Antibody edits against the Enterococcus faecalis protein EF_2462

The antibody Fv covered a largely helical surface of the UPF0223 protein EF_2462, where acidic and basic side chains flanked a run of small residues leading from a helix into a loop. All structures and binding effects were computed, and none was measured experimentally.

Target: MKDYQYPLDLDWTTEEMVIVTNMWTAVEQANETGLPVDKFLTTYQQFKTVVKSIGEEKRLGREFENASGYSLYRTLQQAKKQGSGKLKLGDD

Starting antibody: VH: QVQLVQSGAEVKKPGASVKVSCKASGYTFTSYQLHWVRQAPGQGLEWMGRIVPYKDRQKYAPRLQDRVTMTRDTSTSTVYMELSSLRSEDTAVYYCARLANHTLDYWGQGTTVTVSS VL: DVVMTQSPLSLPVTLGQPASISCKSSQSLNDDEDETRLNWFQQRPGQSPRRLIYEASKRVSGVPDRFSGSGSGTDFTLKISRVEAEDVGVYYCMQSVQQRLTFGQGTRLEIK

Structure prediction before any mutation:
């Protein structure tokens, strides 16, 4: 990886890093320009194939939020609540 | 150990600009947001804005957004806050502070900016 | 904006006696993962603010146990069980539920 700005684990394979990076990109999109709820949730399902434990997910989400200001948890809860359409979190 | 060291005091005339620096050390600069908070003499704390260093992304207080610019230099682990069109009410101590886990855990020593004719 | 309102703004206290500072928010500070985004800071005369309490009730390492925080939702309290001379200063609550941080007006604690 030529850019280590996202939280990552160097024990991941290249494919796993791409899957996890897609999660962070989707969280950024949801908080900036928006993306379809279905695409976000599909990305999350793929993310869970790499980051299987709830504890690891919370740790990585906290690291990402410290760096970016965006919350995986809040974004996911909004996607689940909304169920469909365009996922875009407001300016808060 | 985390340190935020700010540039020295400034005296400015109304209409001028000021640029305050905040050099971070003791942690990975791009892993945490930096916020700017100011305090006029005898007054409370006012949030000015923050910068996300790894993406050079900013958010400013609406009252100040037309006059404030925050930048960073990752090679020196330094953020800058520039306030333009200074007025007497901009006289304050300006702090940088690191946000981690939803709290401002480390604060710079403060930079006094005095705006007087 | 989330408005943070502190009371009292001035708090003279006798040494050794308790002190209590109220902070109220214009909206709930319960965010995600059952965490409350309310913080307390102390600013001693001539110094930068420092953290005292995070998540409404969690004391920062090195802060004396005579400091305690409580509350949830919109109503929060900082208590000092026995005020000491070193506690003189201004106390601020702050919300971090939004990226735009907002502070209470401050409570000036003095020894009378």
């Amino acid at each position: 990886m030529k850019d280590y700005q996202y939280p990552l684990d160097l024990d991941w394979t290249t494919e796993e890093m791409v899957i996890v990076t897609n999660m962070w990109t989707a969280v950024e999109q949801a908080n900036e320009t928006g993306l379809p709820v279905d695409k976000f949730l599909t990305t999350y399902q793929q993310f869970k194939t790499v980051v299987k434990s709830i504890g690891e997910e919370k740790r990585l989400g906290r690291e990402f939020e410290n760096a970016s200001g965006y919350s995986l948890y809040r974004t996911l809860q909004q996607a689940k609540k909304q169920g469909s359409g365009k996922l875009k979190l407001g300016d808060d | 150990q985390v340190q935020l060291v700010q540039s020295g005091a400034e005296v400015k005339k109304p209409g001028a600009s000021v640029k305050v620096s905040c050099k971070a050390s003791g942690y990975t600069f791009t892993s945490y947001q930096l916020h700017w908070v100011r305090q006029a003499p005898g007054q409370g704390l006012e949030w000015m804005g923050r910068i996300v260093p790894y993406k050079d992304r900013q958010k400013y207080a609406p009252r100040l957004q037309d006059r404030v610019t925050m930048t960073r230099d990752t090679s020196t682990s330094t953020v800058y806050m520039e306030l333009s069109s200074l007025r007497s009410e901009d006289t304050a101590v300006y702090y940088c502070a690191r946000l981690a886990n939803h709290t401002l855990d480390y604060w710079g020593q403060g930079t006094t900016v005095t705006v007087s004719s | 904006d989330v408005v943070m309102t502190q009371s009292p703004l001035s708090l003279p206290v006798t040494l050794g006696q308790p002190a209590s500072i109220s902070c109220k928010s214009s909206q709930s500070l319960n965010d995600d993962e059952d965490e409350t985004r309310l913080n307390w800071f102390q600013q001693r005369p001539g110094q930068s603010p420092r953290r005292l309490i995070y998540e409404a009730s969690k004391r920062v390492s090195g802060v004396p146990d005579r400091f305690s925080g409580s509350g949830s939702g919109t109503d929060f309290t900082l208590k000092i069980s026995r005020v000491e001379a070193e506690d003189v200063g201004v106390y601020y609550c702050m919300q971090s539920v939004q990226q735009r941080l907002t502070f209470g007006q401050g409570t000036r604690l003095e020894i009378k």

Numbering ran sequentially along each chain. Each candidate was compared with the template, the best design up to that point.

The first candidate had heavy-chain leucine in place of Gln33 and aspartate in place of Asn101. Predicted binding was stronger, and it became the template. Leu33 gave up a hydrogen bond to target Glu65 but settled against Ala67, Ser68 and Gly69. Asp101 added a salt bridge to target Arg62, and both positions kept their bonds to target Asn66. Nonpolar packing, charge pairing or both may have outweighed contacts lost at heavy-chain Tyr54.

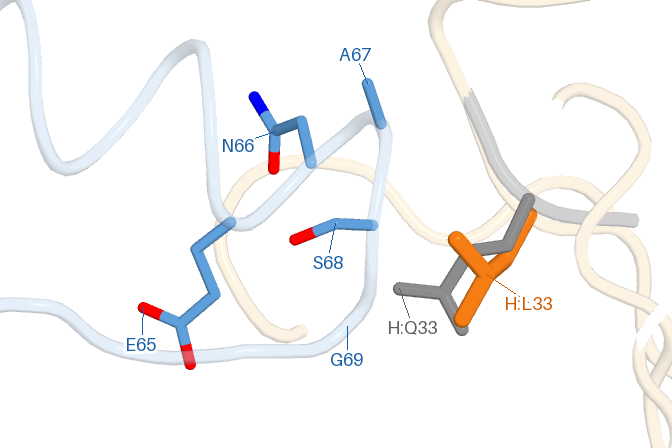
Heavy-chain leucine (orange) in place of Gln33 (gray), with target Glu65 through Gly69 (blue). Throughout, dashed lines are the polar contacts of just the one model drawn; a bond that most other predictions lack is treated as absent in the text.

Heavy-chain lysine in place of Ala100 was combined with light-chain leucine in place of Asn30, valine in place of Glu35 and lysine in place of Gln98. Computed binding went up slightly, and all four edits were kept. Lys98 lay more closely against target Asp92, a plausible charge match, while Val35 lost a salt bridge to target Arg62. The other two made little or no contact, and no single edit could be credited.

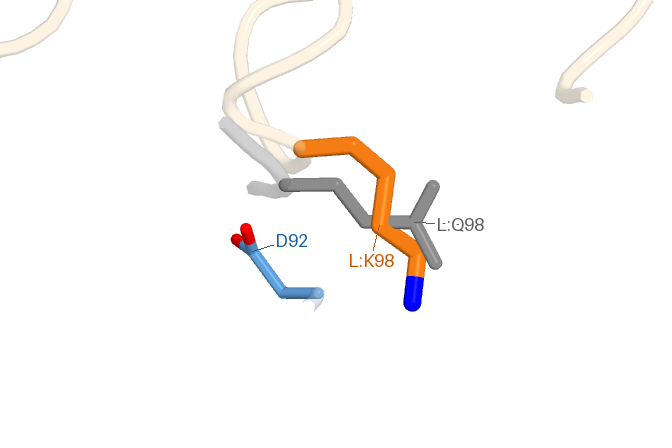
Light-chain lysine in place of Gln98, with target Asp92.

With heavy-chain tryptophan in place of Asp101 and glutamate in place of His102, predicted affinity fell sharply. Trp101 retained only the backbone bond to target Asn66, and heavy-chain Leu33 lost its own bond to that residue. Glu102 paired with target Arg62 and Arg74 but put negative charge beside Glu65, the histidine's former partner. The new salt bridges apparently could not repay these disruptions.

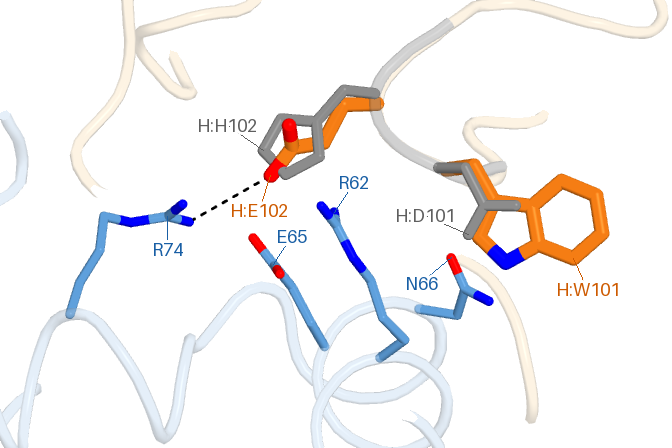
Heavy-chain tryptophan in place of Asp101 and glutamate in place of His102, with target Arg62, Glu65, Asn66 and Arg74.

Heavy-chain arginine in place of Tyr54 and alanine in place of Arg57 left predicted binding about the same, so the template stood. Ala57 abandoned target Glu32, Ser68 and Tyr70. Arg54 hydrogen-bonded to target Gln5 and Tyr6 and paired with Glu28, while heavy-chain Lys55 switched to target Glu32. Gains and losses probably offset each other.

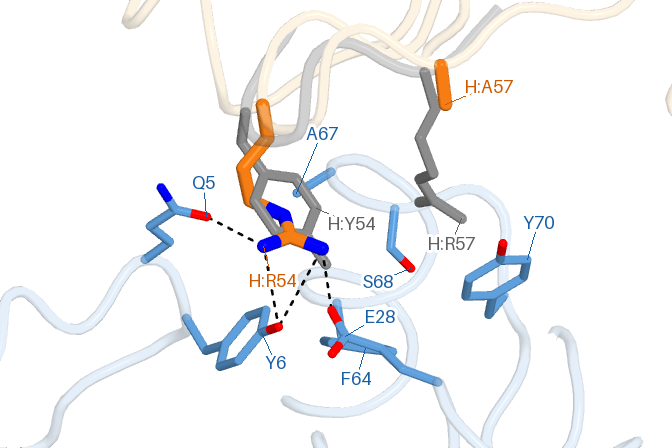
Heavy-chain arginine in place of Tyr54 and alanine in place of Arg57, with target Gln5, Tyr6, Glu28, Ser68 and Tyr70.

The next candidate carried heavy-chain lysine in place of Arg57, threonine in place of Gln58, methionine in place of Leu99 and glutamate in place of Lys100. It came out behind in the prediction. Lys57 preserved the salt bridge to target Glu32 but lost Ser68 and Tyr70, which arginine's broad guanidinium group could reach at once. The other edited positions remained marginal, so this largely uncompensated loss was a possible cause.

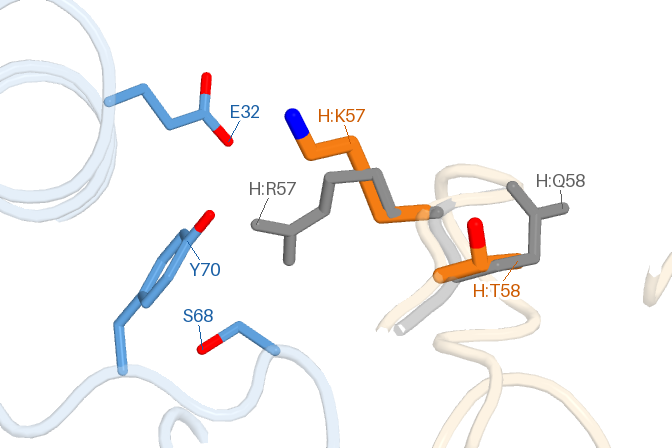
Heavy-chain lysine in place of Arg57 and threonine in place of Gln58, with target Glu32, Ser68 and Tyr70.

Heavy-chain methionine in place of Leu34, valine in place of Pro53 and threonine in place of Gln58 accompanied light-chain lysine in place of Gln99. Predicted affinity rose slightly, making this the template. None of the three heavy-chain residues contacted the target consistently, and Lys99 lost hydrogen bonds to target Gly69 and Asp92. The contacts did not explain the gain.

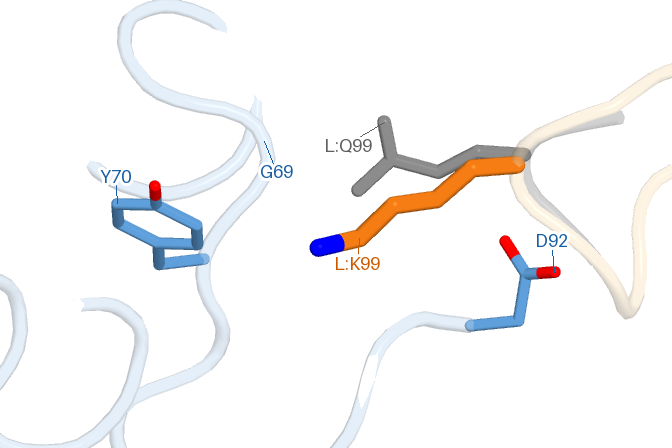
Light-chain lysine in place of Gln99, with target Gly69, Tyr70 and Asp92.

Heavy-chain arginine in place of Thr30 and light-chain arginine in place of Lys99 left computed binding essentially level and were not retained. Arg30 reached target Asp3 and Gln5, while Arg99 bonded to target Asn31 and paired with Asp91 and Asp92. However, heavy-chain Arg57 let go of target Ser68 and Tyr70, perhaps cancelling the benefit.

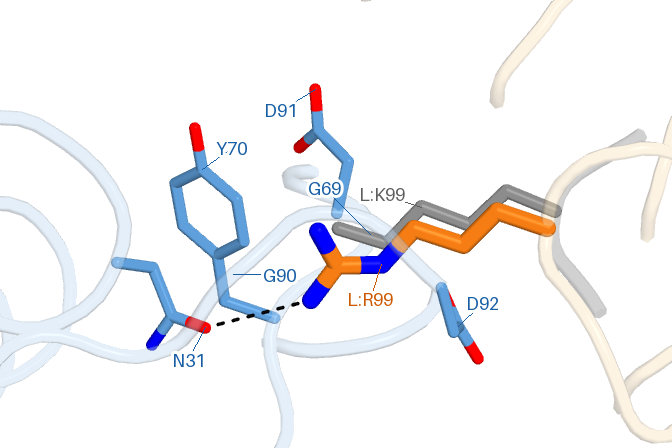
Light-chain arginine in place of Lys99, with target Asn31, Tyr70, Asp91 and Asp92.

Heavy-chain asparagine in place of Thr30, isoleucine in place of Tyr54, valine in place of Lys59 and tyrosine in place of Leu99 were predicted to diminish binding slightly. Ile54 rested against target Tyr6, giving up the tyrosine's hydrogen bond to target Glu28 and its contact with Ala67 and Ser68. That exchange may have mattered most, since the other edited residues at best grazed the target.

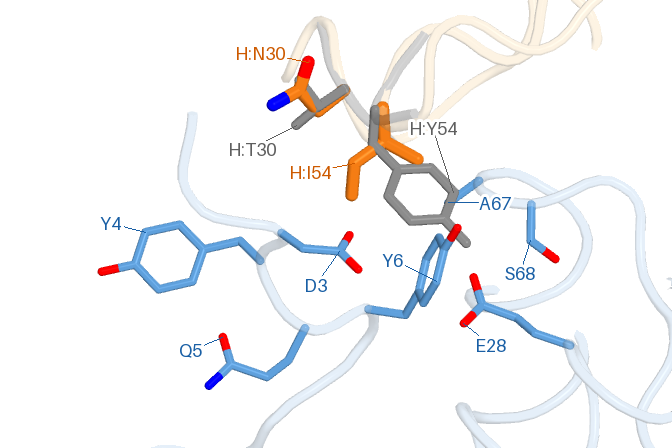
Heavy-chain isoleucine in place of Tyr54 and asparagine in place of Thr30, with target Tyr6, Glu28, Ala67 and Ser68.

Another candidate joined heavy-chain asparagine in place of Leu33, glycine in place of Asp56 and lysine in place of Arg57 with light-chain glutamate in place of Asp32. Predicted binding was weaker. The polar Asn33 still bonded to target Asn66 but no longer covered Ala67 and Gly69. Lys57 kept bonds to target Glu32 and Tyr70 but lost Ser68. These losses, with a shift of heavy-chain Tyr54, plausibly outweighed the light-chain glutamate's new contact with target Tyr73.

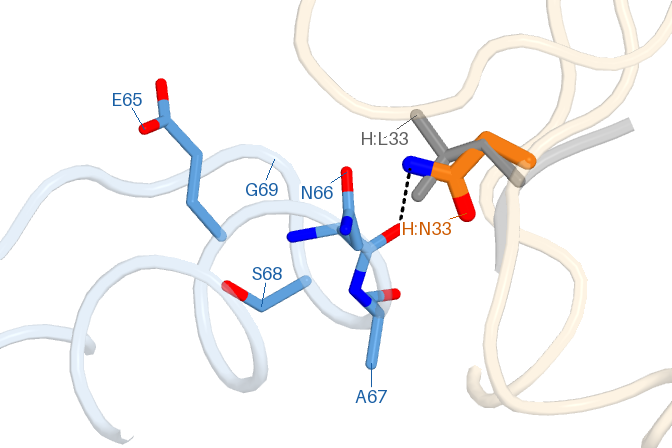
Heavy-chain asparagine in place of Leu33, with target Glu65 through Gly69.

With heavy-chain isoleucine in place of Ser31, threonine in place of both Leu99 and Asp101, and lysine in place of His102, computed binding went down steeply. The antibody could not be placed reliably on the target, so its new contacts were unknown. Three of the replaced residues had hydrogen-bonded to target Glu65, Asn66 or Ala67, suggesting that this cluster tolerated wholesale change poorly.

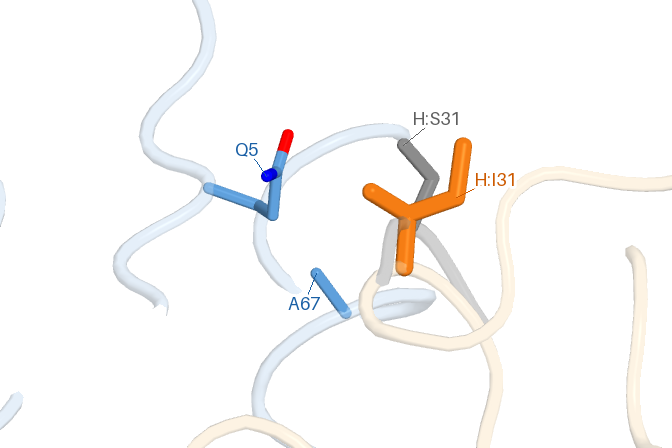
Heavy-chain isoleucine in place of Ser31, with target Gln5 and Ala67.

Heavy-chain histidine in place of Tyr32 and light-chain glycine in place of Asp34 roughly tied with the template in the prediction and were set aside. His32 leaned on target Asn66 as tyrosine had, and the light-chain position stayed clear of the target.

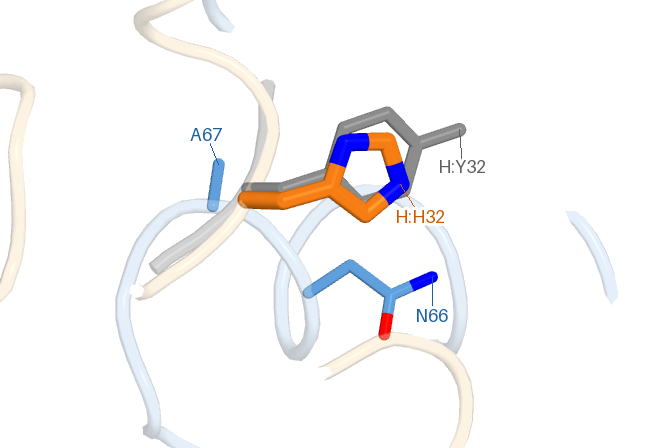
Heavy-chain histidine in place of Tyr32, with target Asn66 and Ala67.

Heavy-chain phenylalanine in place of Thr30 and tryptophan in place of both Ser31 and His102 came with light-chain histidine in place of Lys99. Predicted affinity fell. The new rings added contacts with target Lys2, Gln5, Gly69 and Asp92, and Trp102 kept the bond to target Glu65. Yet heavy-chain Leu33 lost its hold on target Asn66, Ala67 and Gly69, suggesting that added bulk disturbed the central fit.

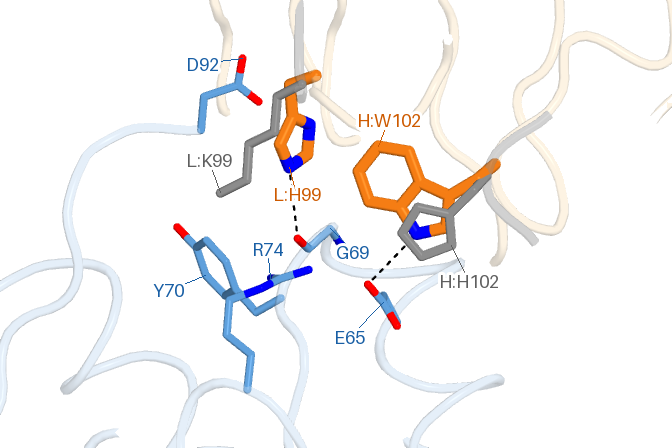
Light-chain histidine in place of Lys99 and heavy-chain tryptophan in place of His102, with target Glu65, Gly69 and Asp92.

For heavy-chain phenylalanine in place of Tyr32, again with light-chain glycine in place of Asp34, predicted binding hardly moved and the template remained. Phe32 still lay against target Asn66, so the tyrosine hydroxyl appeared dispensable.

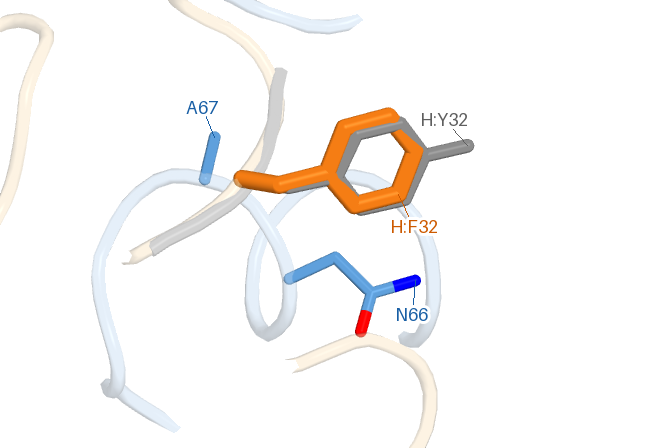
Heavy-chain phenylalanine in place of Tyr32, with target Asn66 and Ala67.

Heavy-chain serine in place of Tyr54 and light-chain methionine in place of Glu33 made no clear difference to computed binding and were not adopted. Ser54 traded the tyrosine's contacts for a hydrogen bond to the backbone of target Ala67. Met33 touched target Lys58 and Tyr73 and removed a negative charge near Glu65, which may have balanced the loss of the ring.

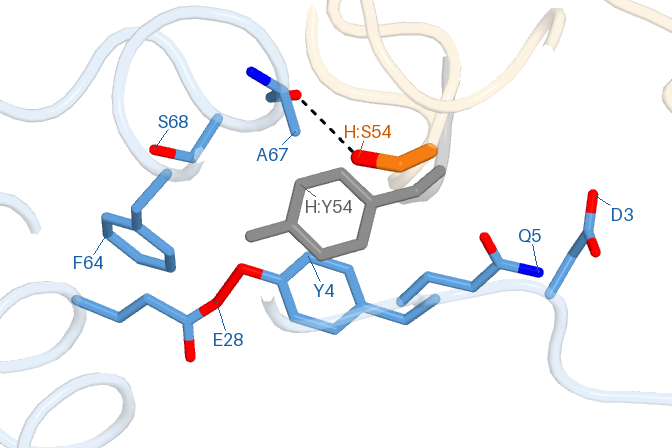
Heavy-chain serine in place of Tyr54, with target Glu28, Ala67 and Ser68.

The best design was the sixth candidate, which also carried the edits of the first and second. Its predicted binding was far stronger than that of the starting antibody, and its interface was modelled with confidence.

Final antibody: VH: QVQLVQSGAEVKKPGASVKVSCKASGYTFTSYLMHWVRQAPGQGLEWMGRIVVYKDRTKYAPRLQDRVTMTRDTSTSTVYMELSSLRSEDTAVYYCARLKDHTLDYWGQGTTVTVSS VL: DVVMTQSPLSLPVTLGQPASISCKSSQSLLDDEDVTRLNWFQQRPGQSPRRLIYEASKRVSGVPDRFSGSGSGTDFTLKISRVEAEDVGVYYCMQSVKKRLTFGQGTRLEIK

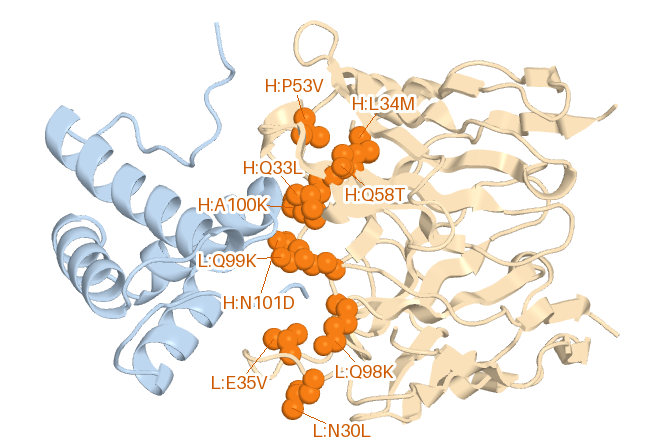
The final complex, with the target pale blue, the antibody pale orange and side chains that differ from the start as orange spheres.

Overall, the predictions favored a close heavy-chain fit along target Glu65 through Gly69. On the heavy chain, this meant backbone hydrogen bonds from positions 31 and 33, a ring at 32, nonpolar leucine at 33, compact aspartate at 101 facing target Arg62 and Asn66, and histidine at 102 bonding to target Glu65. Basic heavy-chain Lys55 and Arg57 suited target Glu28 and Glu32, and Arg57 was given up without predicted cost only alongside arginine at 54. Heavy-chain position 54 and the light-chain rim appeared more permissive. Although edits were never tested singly, the predictions disfavored heavy-chain combinations with lysine at 57, asparagine at 33, several bulky rings around the central contacts or, above all, joint replacement of Asp101 and His102.